# Nanobody mutations against a TerB family protein

The target is a TerB family tellurite resistance protein from a Lentimicrobiaceae bacterium.

Target sequence: MLSQKSFNLITTNMSTMDLKNRGDRKKMMSHVRNLVALAYSDGKFSDEERQYVANVATEVGMTADEMKQIINDPDGIRFIMPENDIEKIEQLYDLILLMMIDGDLNENEMIFCRAMAIKMKIPYQVVDEMVAKVINFITDNFYIEDVVNELAEMMEKKD

Starting nanobody, numbered sequentially along the chain: QVQLQESGGGLEQPGGSLRLSCATSGVGSGINRIGWYRQAPGKQRELVATFKVLDRIEYADFVEGRFTISRDNAKNTVYLQMNGLRPEDTAVYYCHASIFNSETMGAYDYWGQGTQVTVSS

Here is the predicted structure of the unmutated complex.
């Protein structure tokens, strides 16, 4: 049974990435918009997904008006390219974790995560391997801190 | 080859208890979900309880705290402790796993053969 402490650690890990970028509101808006868009990709926004996204938004100081803007018009929020490979990996990990947080591996959400990896300029040749590796890390109960350097090496060397 | 084998079903009185076991084999990594569904005669198969990633657990609303899912990784076994049994719990109970396959980039469902639970009315 998932403990309350384990659930809190999951939400803290996503906010760790956002805390690093707290002063860049456009990047924050872009990332949260992608999380919301992913959560809605099958027409549902589960209670677990909604709570998770709300916790991230609160941690980064997002206002209620900014969250309303994202929910009401997600296509009006500009995509902001992550600044480096570590940020790309962190954003991808957050998306995949959100996809998996309610325990489903939904085909539409998988397509969304792969498309976002490509949009972030993760090399096309490694996208599938990276997405699969992140999924397997999550199924083995690893968190982003445990694996980020290994994933970054994939961007440089290719397996 | 993934295999799921249930045991522990049987006949009980209302208010009684049963513990179901699911022995798993052929499962490496990639378990997205593993747990229990049930199917009563004339009804659709429905979730009872399942493990999700990062040790999260989902219970169906009808469980109402009466059932507990647990696992023993050393024995590759998932359990369903069923307390406070009611006649409407009568069903075939199935072990289920959803397992990610990195070669196809998809998750696949695996089912056991089922074990009958009957609660007298």
């Amino acid at each position: 049974m998932l403990s309350q402490k384990s659930f809190n650690l999951i939400t803290t890990n996503m906010s760790t990435m956002d805390l690093k970028n707290r002063g860049d509101r456009k990047k924050m808006m872009s990332h949260v918009r992608n999380l919301v868009a992913l959560a809605y990709s099958d027409g549902k926004f589960s209670d677990e997904e909604r709570q998770y996204v709300a916790n991230v938004a609160t941690e980064v100081g997002m206002t209620a008006d900014e969250m309303k803007q994202i929910i009401n018009d997600p296509d009006g929020i500009r995509f902001i390219m992550p600044e480096n490979d570590i940020e790309k990996i962190e954003q991808l990990y957050d998306l995949i974790l959100l996809m998996m947080i309610d325990g489903d591996l939904n085909e539409n959400e998988m397509i969304f995560c792969r498309a976002m990896a490509i949009k972030m300029k993760i090399p096309y040749q490694v996208v599938d391997e990276m997405v699969a590796k992140v999924i397997n890390f999550i199924t083995d109960n690893f968190y982003i801190e445990d694996v980020v350097n290994e994933l970054a090496e994939m961007m440089e060397k290719k397996d | 080859q993934v295999q799921l084998q249930e045991s522990g079903g049987g006949l009980e009185q209302p208010g009684g208890s049963l513990r179901l076991s699911c022995a798993t084999s052929g499962v490496g990594s990639g378990i997205n979900r593993i747990g229990w569904y049930r199917q009563a005669p004339g009804k659709q198969r429905e979730l009872v309880a399942t493990f999700k990633v990062l040790d999260r657990i989902e219970y169906a609303d009808f469980v109402e705290g009466r059932f507990t899912i647990s696992r023993d990784n050393a024995k590759n076994t998932v359990y369903l402790q069923m307390n406070g049994l009611r006649p409407e719990d009568t069903a075939v109970y199935y072990c289920h796993a959803s397992i990610f396959n990195s070669e196809t980039m998809g998750a696949y469902d695996y089912w056991g053969q089922g074990t009958q639970v009957t609660v007298s009315s």

All structures and effects on binding are a computational model's estimates, not measurements.

## The CDR loops around target Leu105 and Tyr143

N32Q, in CDR1, is predicted to improve binding. The binder's Asn32 hydrogen-bonds to the backbone of target Gly103 and rests against Leu105 in the same loop. Gln32 gives up that bond but lies against both Leu105 and target Met100, while binder Leu54 gains contact with target Leu97. The longer side chain may fit this partly nonpolar surface more closely. This mutant replaces the starting design as the reference.

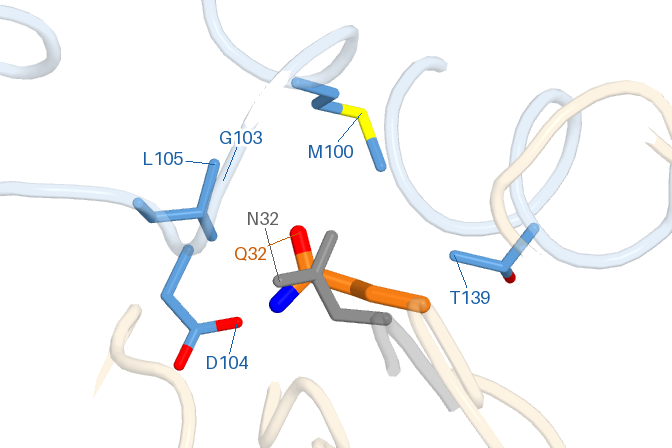
N32Q near target Met100, Gly103 and Leu105, with the old side chain in gray, the new one in orange and target residues in blue. These views use one predicted model apiece and draw its polar contacts as dashes; the text counts only contacts that most of the models share.

For L54R, in CDR2, predicted binding is about the same. Binder Leu54 touches target Leu97 and hydrogen-bonds through its backbone to Asn141. Arg54 instead bonds to target Tyr93 and the Phe142 backbone and lies along Tyr143, while binder Val53 loses contact with target Thr139. The gains and losses seem to balance, and the reference keeps leucine.

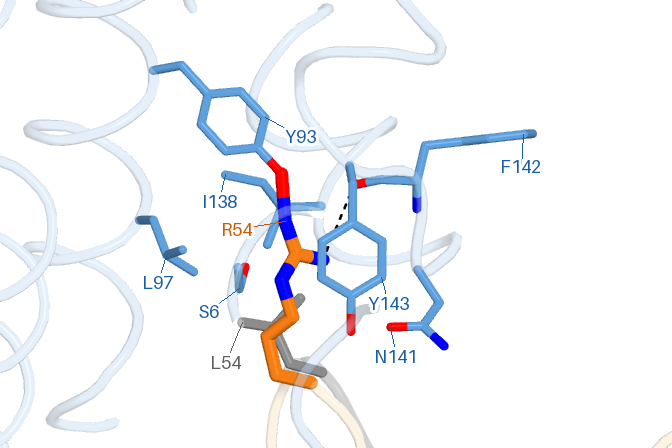
L54R among target Tyr93, Leu97, Asn141, Phe142 and Tyr143.

G106K, in CDR3, is predicted to be harmless but brings no gain. Neither glycine nor lysine has a lasting contact with the target, so the added charge has no evident partner. A new contact between binder Lys52 and target Asp102 makes no apparent difference, and the mutation is not kept.

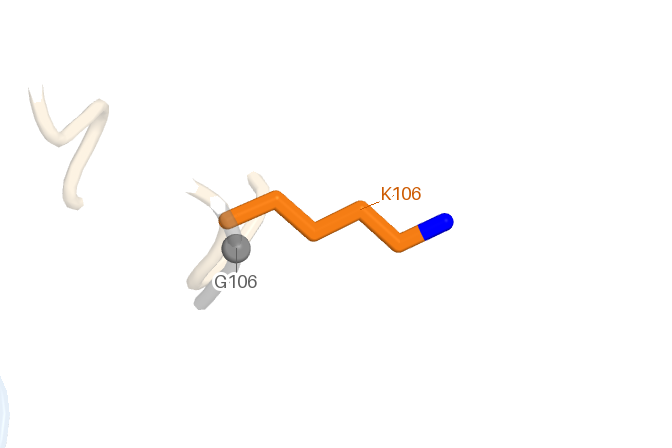
G106K, with no target residue near enough to be drawn.

The Q32V/L54R mutant is predicted to bind better than the reference. Binder Val32 trades glutamine's contact with target Met100 for one with Gly103 and stays against Leu105. Arg54 again exchanges target Leu97 and Asn141 for Tyr93, Phe142 and Tyr143, and now also hydrogen-bonds to the Ile138 backbone. Elsewhere, binder Lys52 meets target Gly103, Val53 leaves target Thr139, and Asp55 loses a hydrogen bond to target Asn141.

Since L54R alone is neutral, the gain may come from a compact valine fitting the target loop, or from the two mutations acting together. Q32V is not tested alone. Both are carried into the new reference.

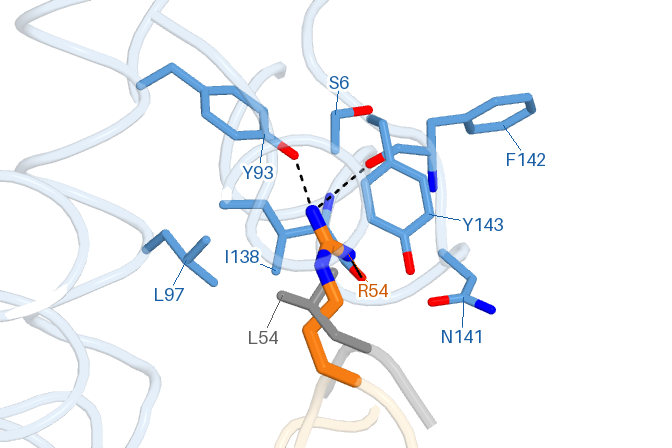
L54R in the Q32V/L54R mutant, with target Tyr93, Ile138, Phe142 and Tyr143.

## The acidic patch and the edge of CDR3

R33D, in CDR1, is predicted to impair binding severely. Binder Arg33 hydrogen-bonds to the backbone of target Asp102 and lies over Gly103. With aspartate, no reliable binding arrangement emerges. A likely explanation is that the short carboxylate cannot donate the hydrogen bond and is repelled by target Asp102 and Asp104. Arg33 stays.

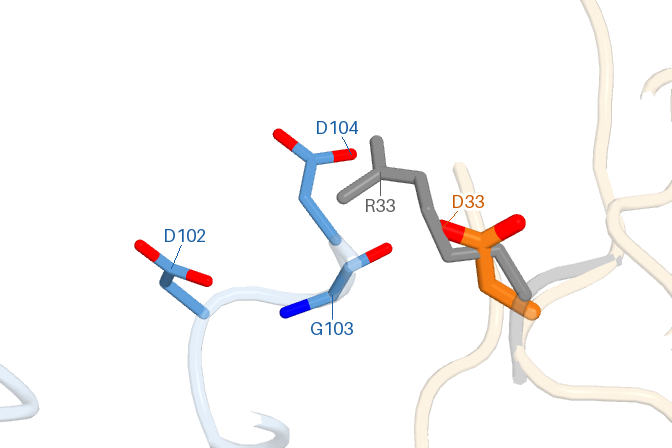
R33D overlaid on the reference pose, beside target Asp102, Gly103 and Asp104.

E103D, in CDR3, leaves predicted binding essentially unchanged. The mutation shortens the side chain while preserving its charge, and neither version consistently engages the target. The reference retains Glu103.

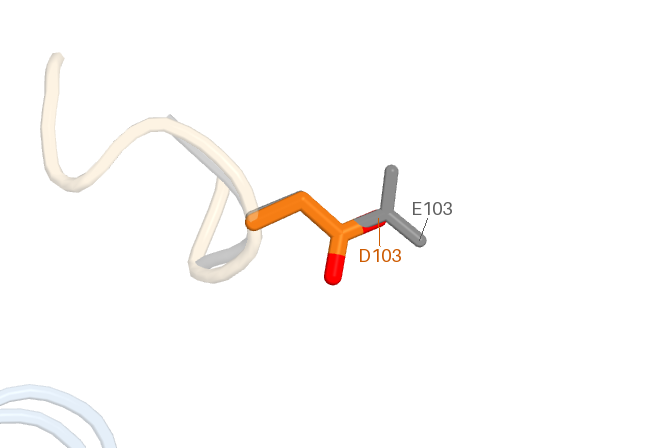
E103D, with no target residue within drawing range.

K52Y/R54L, both in CDR2, is predicted to be very harmful. In the reference, binder Lys52 forms a salt bridge with target Glu48 and leans on Asp102 and Gly103, while Arg54 engages target Tyr93, Ile138, Phe142 and Tyr143. The mutant cannot be placed on the target with confidence. Leucine is tolerated at position 54 in earlier designs, which casts suspicion on putting a bulky, neutral tyrosine into an acidic site. However, the pair removes two positive charges at once, and their effects are not separated. Neither mutation is kept.

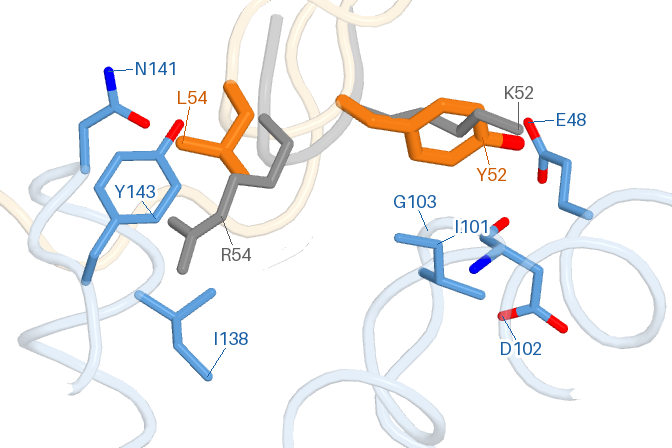
K52Y/R54L overlaid on the reference pose, with target Glu48, Asp102, Gly103, Ile138 and Tyr143.

## CDR3 and the helix from target Asp128 to Asp140

With S102I, in CDR3, the nanobody is predicted to bind far worse. Binder Ser102 only grazes target Ala132 and Asn136, whereas isoleucine settles against Ala132. The contacts do not explain the loss, although a branched, nonpolar residue might disturb the shape of CDR3. Serine is retained.

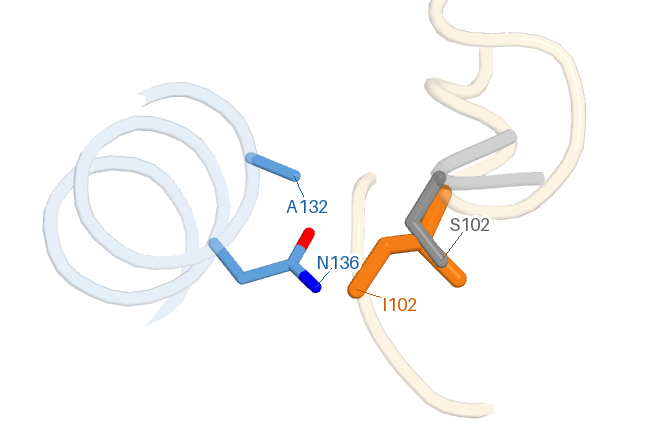
S102I opposite target Ala132 and Asn136.

F100Y/M105W, also in CDR3, is predicted to impair binding greatly. Binder Phe100 covers target Leu105, Ala132, Ile135 and Asn136, and tyrosine keeps all of these except Asn136. Binder Met105 lies against target Asp128, Val131 and Ala132, while tryptophan leaves Ala132 and extends to Met110 and Arg114. Binder Arg33 also gains a salt bridge with target Asp104. The added hydroxyl may suit this largely nonpolar surface poorly, or the indole may be too bulky, but the pair does not reveal which. Both are discarded.

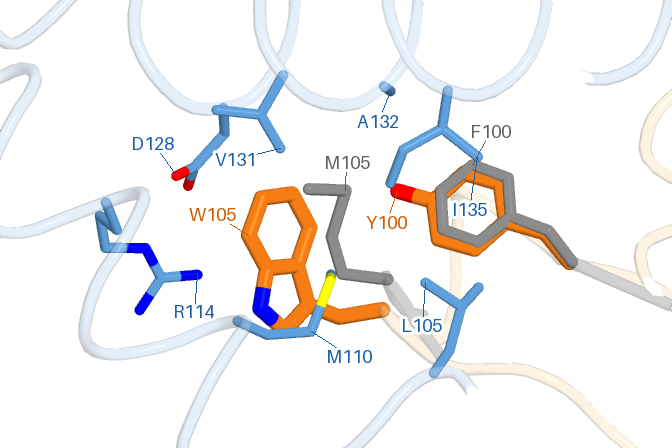
F100Y/M105W against target Leu105, Met110, Arg114, Asp128, Val131, Ala132 and Ile135.

M105V is predicted to be harmful, though less so. Valine loses methionine's contacts with target Asp128, Val131 and Ala132 and merely brushes Met110 and Arg114. Binder Ser29 loses its hydrogen bond to target Asp140, and the salt bridge from Arg33 to target Asp104 reappears without compensating. A long, flexible side chain probably follows this helix better than a short, branched one. The reference keeps Met105.

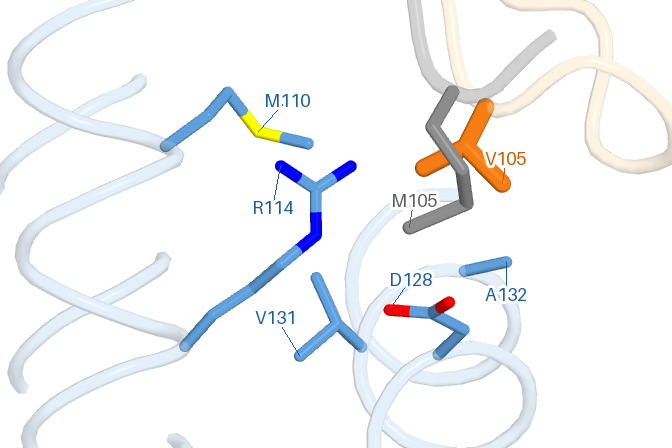
M105V near target Met110, Arg114, Asp128, Val131 and Ala132.

G30A/F100R, spanning CDR1 and CDR3, is predicted to bind much worse. In the reference, binder Gly30 hydrogen-bonds through its backbone to target Thr139, and Phe100 sits on target Leu105, Ala132, Ile135 and Asn136. The mutant has no dependable modelled position on the target. A charge on that nonpolar patch could be costly, as could a methyl group where CDR1 runs close to the helix. Neither is tested alone, and neither is adopted.

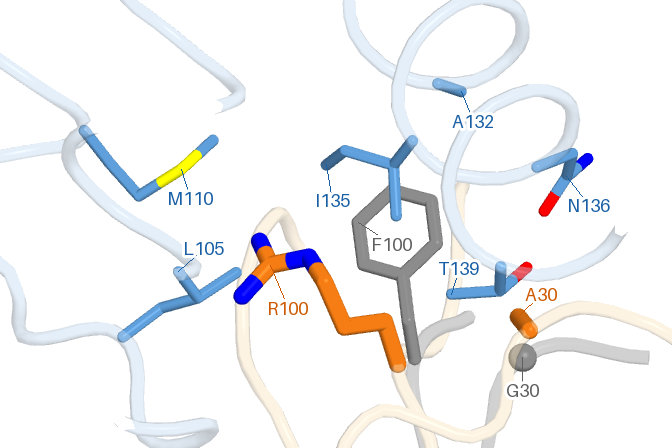
G30A/F100R with target Leu105, Ala132, Ile135, Asn136 and Thr139.

## Contacts near target Thr139 and Glu48

A large loss of binding is predicted for G30N/R56I. Binder Asn30 lacks glycine's backbone bond to target Thr139 and only skims that residue and Asn136. In CDR2, Arg56 contacts target Ile101 and forms a salt bridge with Glu48, whereas Ile56 keeps only Ile101. Binder Ser29 gains a backbone bond to target Thr139, Arg33 bonds to the backbone of target Met100 and Ile101, and Lys52 loses target Gly103. The new bonds apparently cannot offset the losses, which may stem from either mutation. The reference is unchanged.

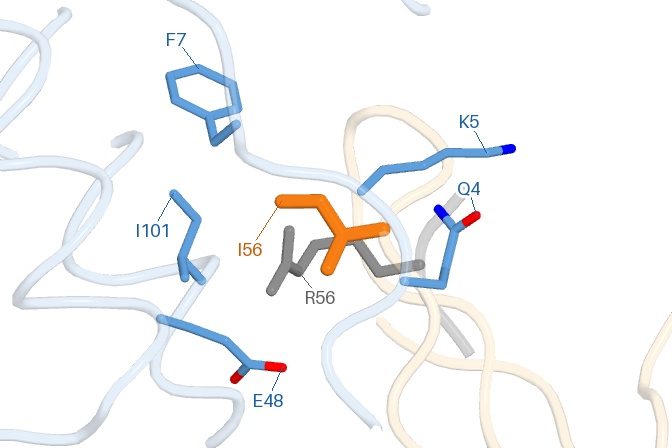
R56I in the G30N/R56I mutant, near target Glu48 and Ile101.

S29T, in CDR1, is predicted to be harmless. Threonine preserves serine's hydrogen bond to target Asp140 and adds contact with Asn136. Either small hydroxyl side chain seems adequate, and with no clear benefit from the mutation, Ser29 remains.

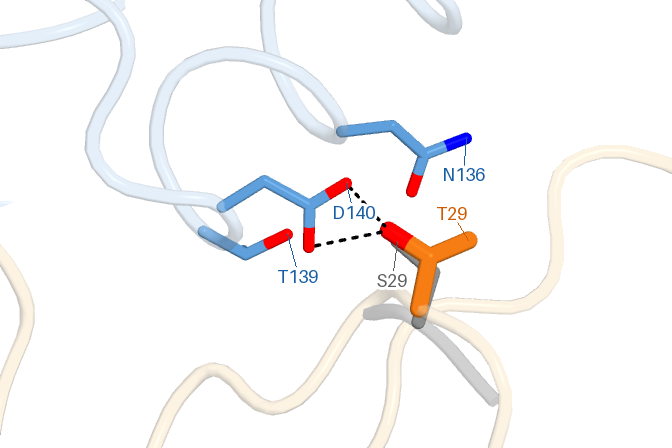
S29T beside target Asn136, Thr139 and Asp140.

G30E is predicted to impair binding. Like asparagine, glutamate loses the backbone bond to target Thr139 and makes only glancing contact there and at Asn136. Binder Ser29 picks up a backbone bond to Thr139 and Arg54 reaches target Leu97, while Lys52 again loses target Gly103. This single mutation supports a preference for glycine, perhaps because having no side chain lets CDR1 approach the helix closely. Gly30 is kept.

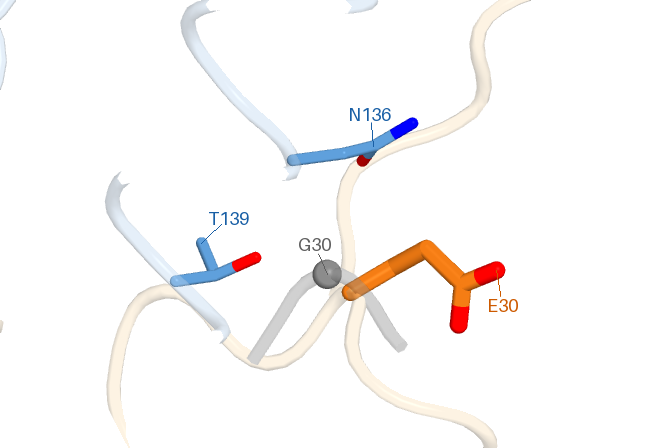
G30E next to target Asn136 and Thr139.

## The target loop from Asp102 to Leu105

The V32A mutant is predicted to bind worse. Binder Val32 rests on target Gly103 and Leu105, but alanine makes only faint contact with Gly103 and Thr139. Binder Lys52 also slips off target Gly103. A lone methyl group probably leaves this space underfilled, so valine stays.

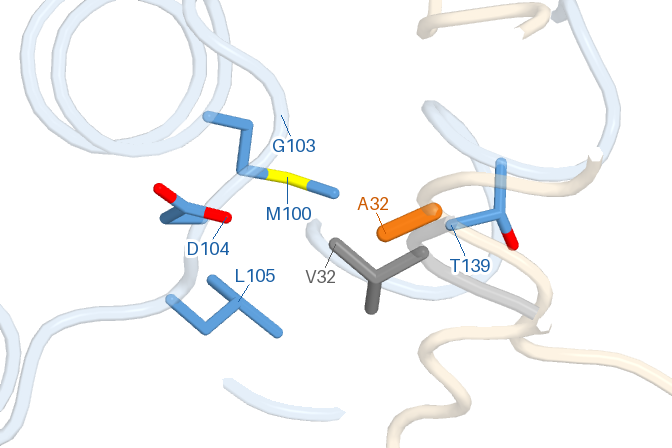
V32A near target Gly103, Leu105 and Thr139.

V32T has little effect on predicted binding. Threonine replaces valine's close contacts at target Gly103 and Leu105 with a hydrogen bond to the Gly103 backbone. The two side chains have nearly the same shape, which suggests that polarity is acceptable here when the size is similar and the hydroxyl has a partner. The reference keeps Val32.

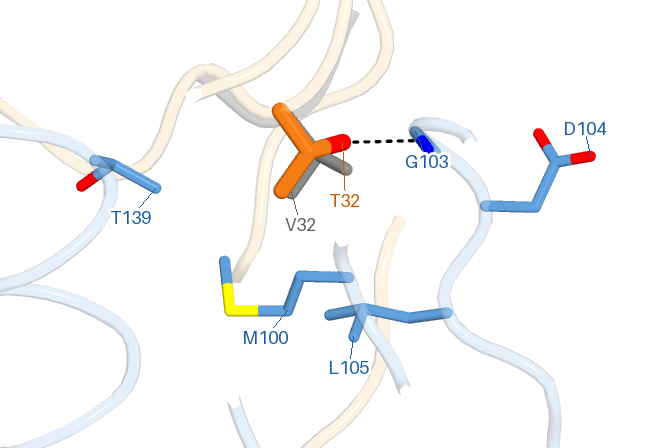
V32T beside target Gly103 and Leu105.

R33K/A107S is predicted to bind about as well as the reference. Binder Lys33 stays over target Gly103 and swaps arginine's bond to the Asp102 backbone for a salt bridge with Asp104. In CDR3, Ser107 touches target Leu105 just as alanine does. Set against R33D, this suggests that positive charge matters more at position 33 than the exact contact. Neither mutation is carried forward.

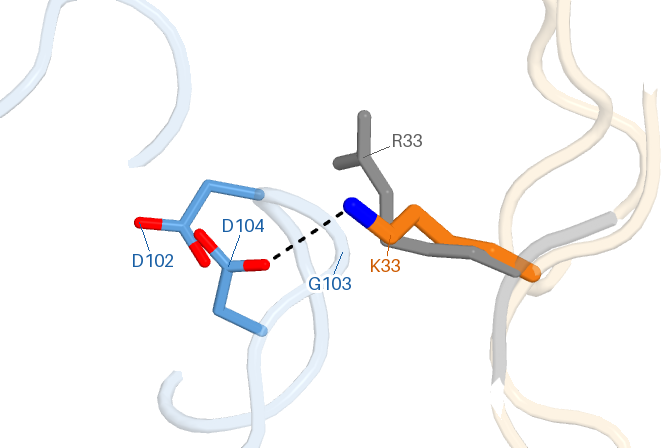
R33K in the R33K/A107S mutant, facing target Asp102, Gly103 and Asp104.

## The whole interface

The best design overall is the reference established by Q32V/L54R. It differs from the starting nanobody by N32V/L54R, is predicted to bind far better, and has a confidently modelled interface.

Final sequence: QVQLQESGGGLEQPGGSLRLSCATSGVGSGIVRIGWYRQAPGKQRELVATFKVRDRIEYADFVEGRFTISRDNAKNTVYLQMNGLRPEDTAVYYCHASIFNSETMGAYDYWGQGTQVTVSS

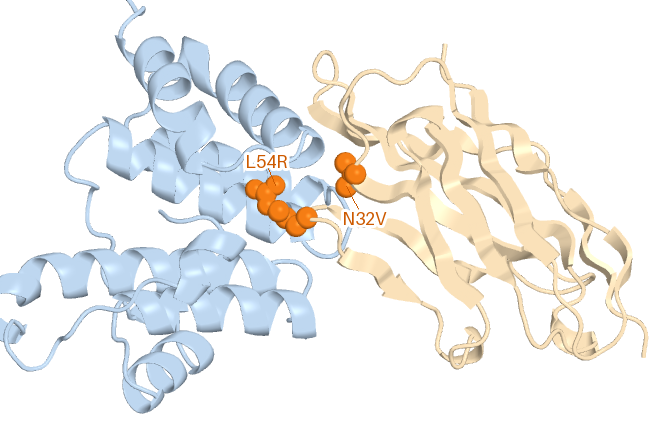
The final complex, with the target in pale blue, the binder in pale orange and side chains that differ from the start as orange spheres.

The predictions favor positive side chains facing the target's Glu48 and its Asp102 to Asp104 loop. These are Arg or Lys at binder position 33, along with Lys52 and Arg56, though the last two are mutated only in pairs. Binder position 32 does best with a compact, branched Val or Thr against the same loop. Arg54 supplies hydrogen bonds around target Tyr93 and Phe142, but its predicted benefit appears only in the mutant that also introduces Val32.

Along the target helix from Asp128 to Asp140, the predictions favor keeping the binder's aromatic Phe100 and flexible Met105, with Gly30 close to target Thr139 and Ser or Thr at position 29 for target Asp140. Binder Val53, never varied, covers target Met100 and Ile138, and a small residue at position 107 meets target Leu105. The mutations at binder positions 103 and 106, which lack stable target contacts, offer no gain.

The predictions disfavor an acid at binder position 33, a side chain at 30, shortening to Ala32 or Val105, and isoleucine at 102. They also disfavor the paired mutations that remove positive charge from CDR2 or replace Phe100. New contacts alone are a poor guide, since several mutants gain them and are still predicted to bind worse.